The starting design is a helical minibinder of 90 residues, modelled against a monooxygenase from an unclassified Amycolatopsis. All structures and binding effects described here are computed, and none has been measured.

The target sequence is MAQATWFDRPLSQAEADAARFGGRERIRPAVRGLDGVGGFYVLTAEDRSSLILGFTESIEAMEAVQKTIMATELLPGEDPALLPGPDRIDVHRVLHTSLPSLGLVGERR

The starting binder sequence is SMDEAIRRLEELRRRMKEARARGDVEEARRILDEALRIAKEQGIDPSDLSSGALREYASGGSDRPARLFALLEFLDYLVFLAEVARARRR

The binder's fourth helix does most of the touching. Its F69 meets the target's L74, P80 and L83, its Y77 lies along a target helix, and its F80 sits between that helix and the neighboring strands. Near its end, R88 forms salt bridges with the target's E60 and E63. From the binder's first helix, R13, K17 and R20 hydrogen-bond to the target's backbone. Each step alters the template, meaning the best design so far, and is judged against it. Changes always name binder residues.

What happens with D76→A/F80→L, both in the fourth helix? The pair is predicted to be harmful. D76 lay against the target's P86 and I89, while F80 touched its Q3, M62, E63, Q66 and V91. The variant has no reliable placement. Both replacements are smaller and may leave gaps, though their effects cannot be separated.

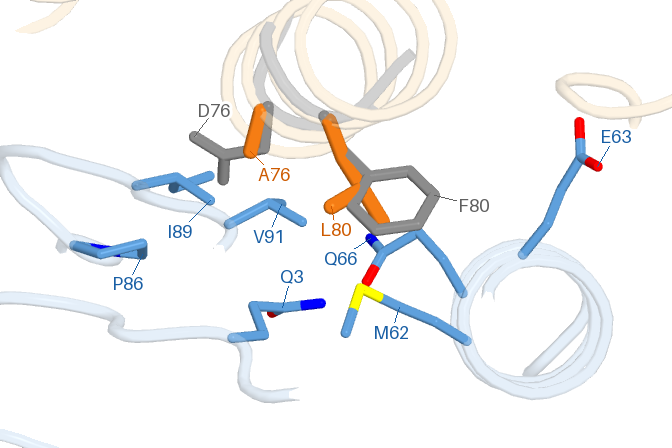
D76→A/F80→L near the target's M62, Q66, P86 and I89, with old side chains gray, new ones orange and target residues blue. Only one of the repeated predictions is pictured each time, with dashes for its possible hydrogen bonds; a bond that most other predictions lack is treated as absent in the text.

How does F80→K fare alone? It brings a large predicted loss, and the binder no longer settles into a dependable position. A flexible chain with a charged tip probably cannot replace a broad ring against the greasy M62 and V91 of the target.

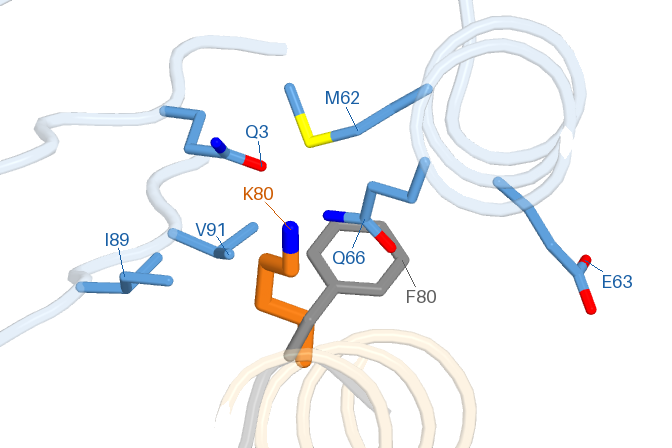
F80→K among the target's Q3, M62, E63, Q66 and V91.

What about A66→L/F74→G, also in the fourth helix? This is predicted to be helpful, and it becomes the template. A66 only grazed the target's P80, whereas leucine rests against it, a natural match for proline's nonpolar ring. Binder position 74 just brushes the target's M70 before and after. The added leucine contact is a plausible cause, but neither change is tested alone.

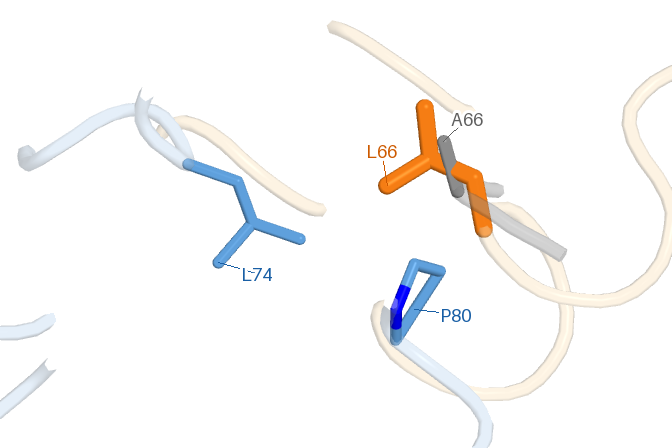
A66→L beside the target's L74 and P80.

Where does L66→V/F80→K lead? To a large predicted loss, with no trustworthy arrangement of the two chains. Valine has less reach toward the target's P80, but the lysine was damaging by itself earlier and could account for the result.

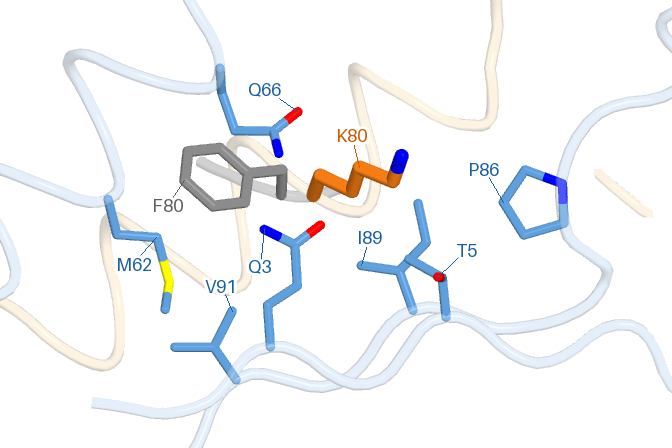
F80→K laid onto the earlier design's pose, near the target's M62, Q66 and V91.

What comes of R55→K/A87→R, in the third and fourth helices? They are predicted to be very harmful, leaving the binder's position uncertain. R55 made a hydrogen bond to the backbone of the target's A71 and a salt bridge with its E73, and lysine keeps the charge without arginine's spread of donors. The binder's A87 had a backbone hydrogen bond with the target's R93, which a new arginine might repel.

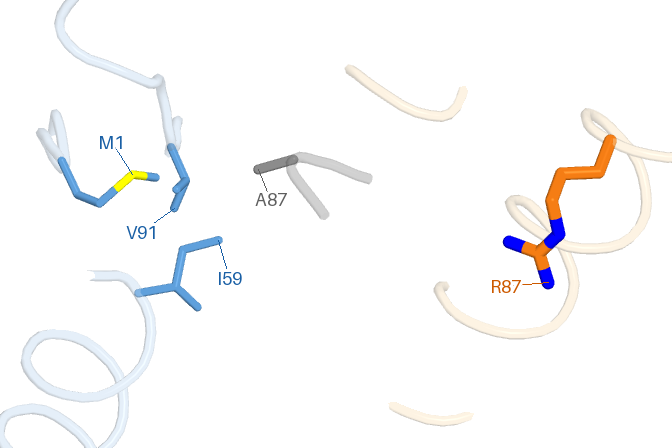
A87→R laid onto the earlier design's pose, near the target's M1, I59 and V91.

How does the fourth helix take E83→F? The predicted loss is large, and no convincing complex forms. E83 touched the target's V91 and sat near the like charge of its D90, so a neutral ring might look attractive. Perhaps the ring is too bulky beside this strand, but the old contacts do not settle it.

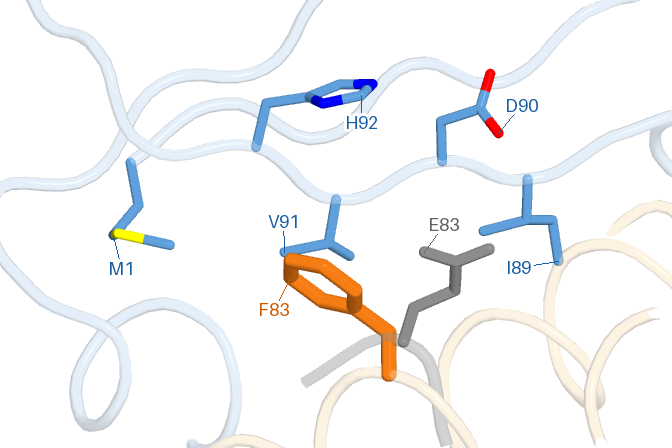
E83→F laid onto the earlier design's pose, beside the target's I89, D90 and V91.

What does R13→H/D76→W do? It is predicted to be strongly harmful. R13, in the first helix, hydrogen-bonded to the backbone of the target's P86 and D87, while the shorter histidine keeps no lasting contact. Binder position 76 trades the target's I89 for M70, and the binder sits differently. A lost anchor, added bulk or both may have moved it.

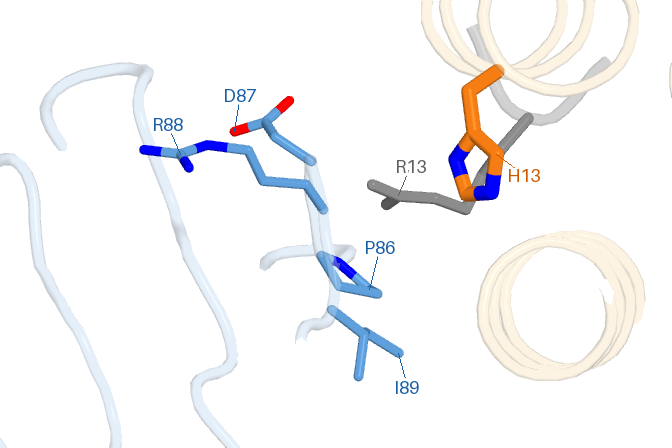
R13→H near the target's P86, D87, R88 and I89.

And L49→E/S51→T, in a binder loop? These are predicted to be harmless, though no improvement, so the template stays. L49 skimmed the target's M70 and S51 leaned on it, and neither replacement holds a contact. The binder's D48 also loses its salt bridge with the target's K67. The binder's L54 now meets M70, which may compensate.

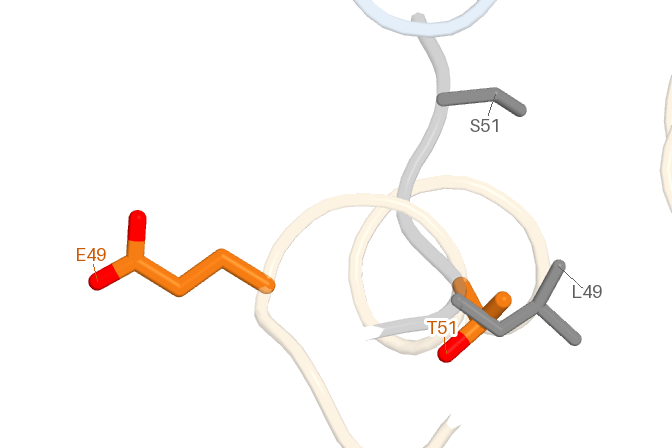
L49→E/S51→T with the old binder laid onto the new pose, and no target residue close enough to draw.

What follows from K17→M/F80→M? A large predicted loss, with the docking unresolved. K17 offered the target a backbone hydrogen bond at P86 and a salt bridge at D87, and methionine can offer neither. At binder position 80, methionine stays greasy but lacks the flat ring. Either change could be responsible.

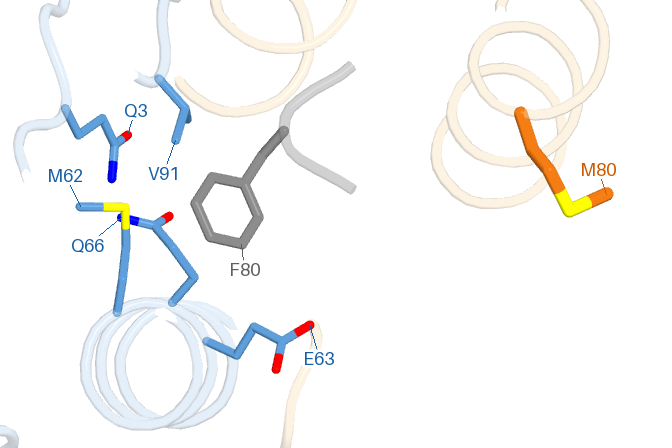
F80→M laid onto the earlier design's pose, among the target's Q3, M62, Q66 and V91.

How do P65→H/E83→D fare in the fourth helix? They are predicted to be very harmful, and the binder finds no clear seat. P65 had only a glancing contact with the target's P80. Aspartate keeps E83's charge near the target's D90 but offers less carbon to its V91. Together with the phenylalanine result, this hints that position 83 is particular about shape.

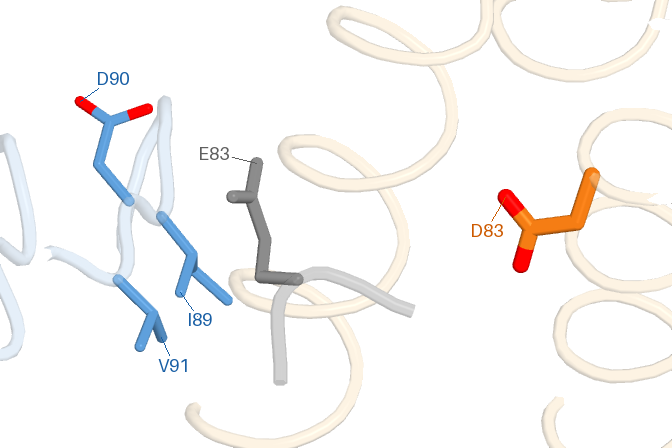
E83→D laid onto the earlier design's pose, beside the target's I89, D90 and V91.

What is the effect of E56→K/F80→E? Another large predicted loss, without a credible placement. E56, in the third helix, sat near the target's E73, so lysine could relieve a repulsion. Any such benefit is probably swamped by exchanging the binder's F80 ring for an acid near the target's E63.

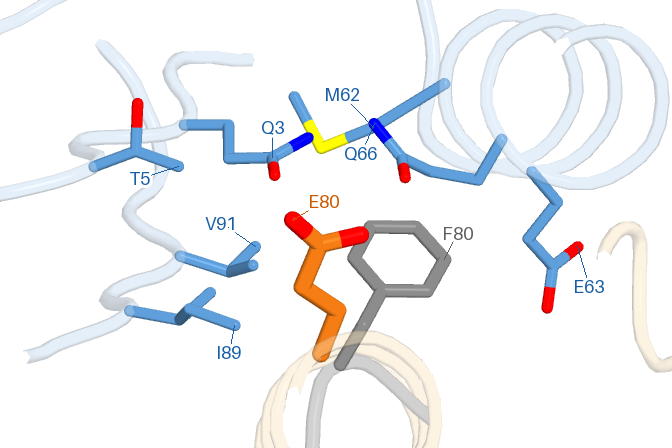
F80→E laid onto the earlier design's pose, near the target's M62, E63 and V91.

What about Y77→N/F80→K? This is predicted to be severely harmful, and the complex is again ill defined. Y77 covered the target's Q66 and M70, a surface that small, polar asparagine would struggle to span. With the lysine also present, the tyrosine's own worth remains unknown.

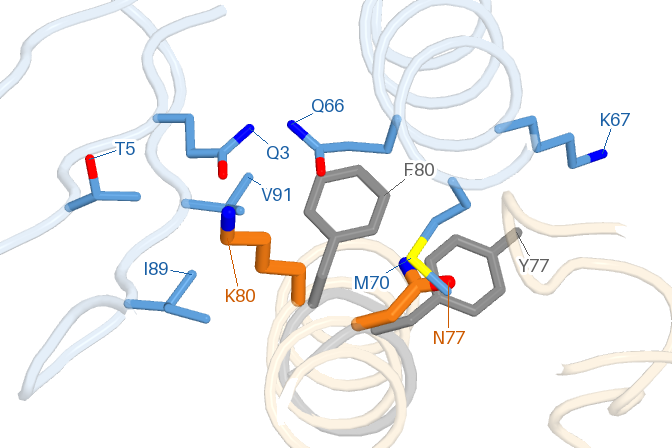
Y77→N/F80→K laid onto the earlier design's pose, near the target's Q66, K67, M70 and V91.

Does E10→V/D76→E make a difference? The pair is predicted to be harmless, with no gain, and is not kept. In the first helix, valine gives up E10's faint touch on the target's I89. Binder position 76 shifts from the target's I89 to P86, suggesting room for a slightly longer acid.

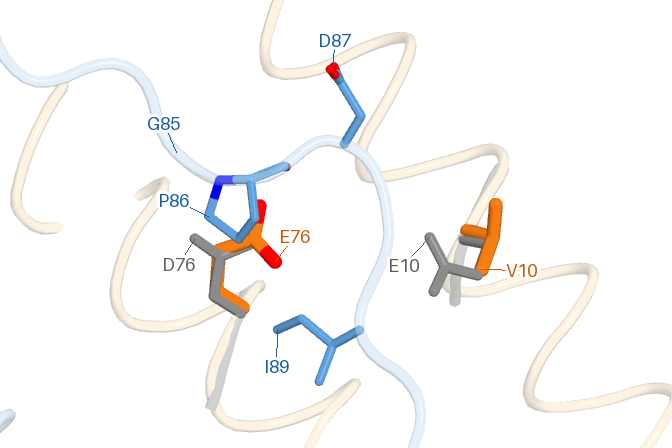
E10→V/D76→E near the target's G85, P86, D87 and I89.

What happens with A53→P/F69→W, in the third and fourth helices? There is a predicted gain, and both enter the template. Proline sits against the target's M70, which alanine hardly reached, although the binder's E73 loses its packing there. Tryptophan keeps F69's partners, the target's L74, P80 and L83, and may cover that nonpolar patch more fully. The credit cannot be divided.

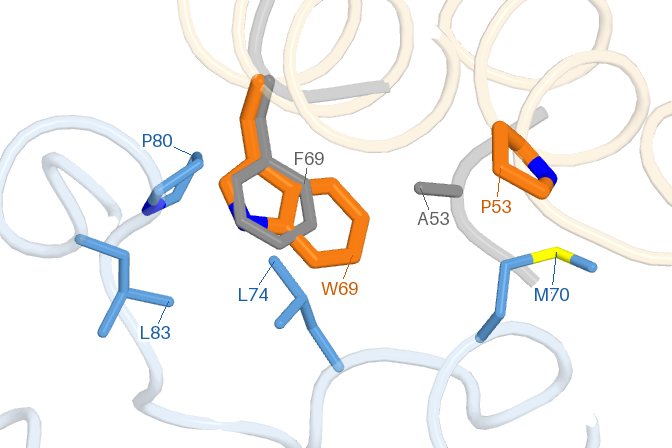
A53→P/F69→W with the target's M70, L74, P80 and L83.

Does V79→I, one extra carbon in the fourth helix, matter? It is predicted to be helpful and is carried forward. Both side chains only graze the target's I89, so direct contact explains little. Elsewhere, the binder's R20 and Y57 gain hydrogen bonds to the target's backbone at P84 and L74 respectively, while the binder's V84 leaves the target's V91. A small resettling may be the cause.

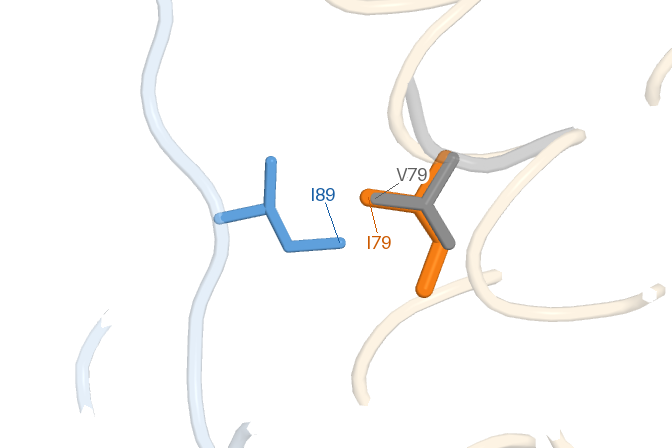
V79→I beside the target's I89.

How does the first helix take R13→L? The change is predicted to be very harmful, and no firm placement survives. Arginine lay against the target's D87 and hydrogen-bonded to its backbone, a bond that a leucine side chain cannot make.

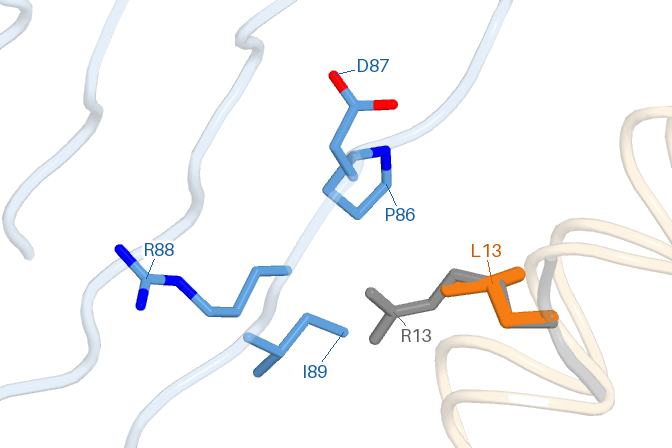
R13→L laid onto the earlier design's pose, near the target's P86, D87, R88 and I89.

And what about R13→L/E73→R? Together they give a predicted gain and form the new template. Leucine rests against the target's D87 without the hydrogen bond, so that bond is not indispensable. In the fourth helix, the binder's E73 brushed the target's M70, and arginine lightly reaches its Q66 and I69 too. The binder's K17 moves its hydrogen bond from the target's P86 to G85, and the binder's P65 meets the target's A81. Since leucine alone fared badly, R73 makes the difference here, though its faint contacts do not show how.

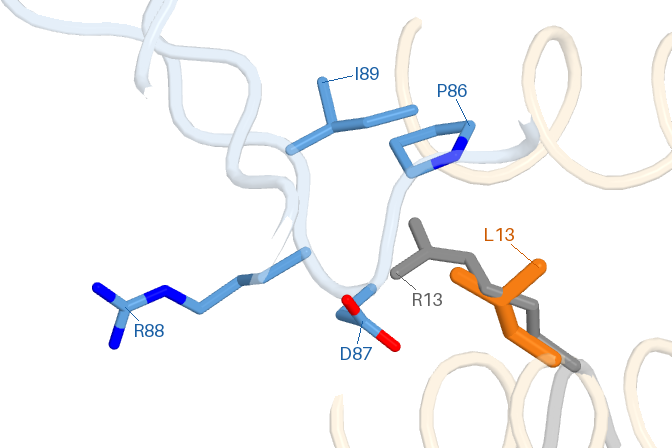
R13→L near the target's P86, D87, R88 and I89.

What does P46→V/A87→V bring? It is predicted to be harmless but no better, and the template stands. Binder position 46, in a loop, has no persistent target contact either way. V87 nestles against the target's I59, V91 and R93, where alanine only skimmed the first two. More contact need not mean a predicted gain.

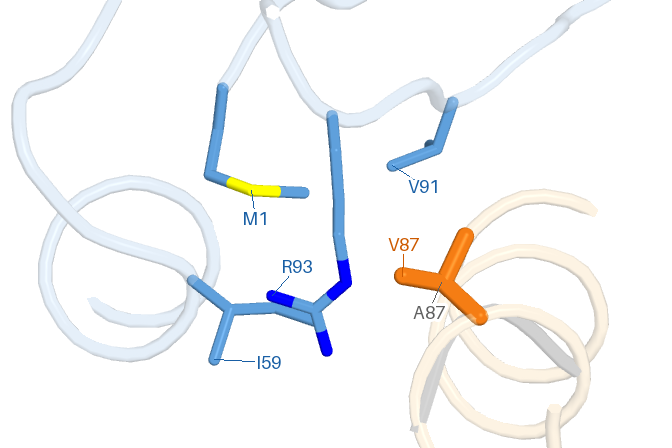
A87→V near the target's M1, I59, V91 and R93.

The best design overall therefore carries R13→L/A53→P/A66→L/F69→W/E73→R/F74→G/V79→I. It shows a large predicted gain over the start, with a confidently modelled interface.

Its sequence is SMDEAIRRLEELLRRMKEARARGDVEEARRILDEALRIAKEQGIDPSDLSSGPLREYASGGSDRPLRLWALLRGLDYLIFLAEVARARRR

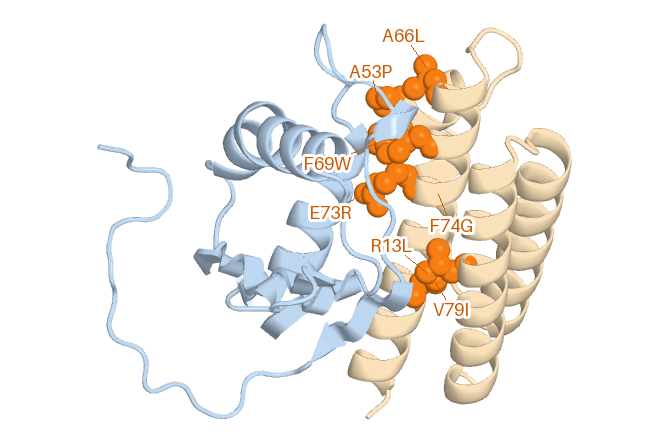
The final complex, with the target pale blue, the binder pale orange and side chains that differ from the start as orange spheres.

The predictions favor a binder whose fourth helix lays broad side chains on the target's nonpolar surfaces. That means phenylalanine at binder position 80 against the target's M62 and V91, an aromatic at 69 over the target's L74, P80 and L83, and leucine at 66 beside that same proline. The best design also keeps Y77 over the target's M70 and gains from isoleucine at 79. Around this core, the binder's K17, D48 and R88 pair with the target's D87, K67 and E60/E63 respectively, while the binder's R20 and Y57 hold the target's backbone.

The predictions argue against replacing the binder's F80, above all with a charged residue, since every variant lacking it lost ground. They favor keeping glutamate at binder position 83 despite the nearby acid, and a modest acidic side chain at 76. At binder position 13, they favor keeping arginine unless leucine comes with R73.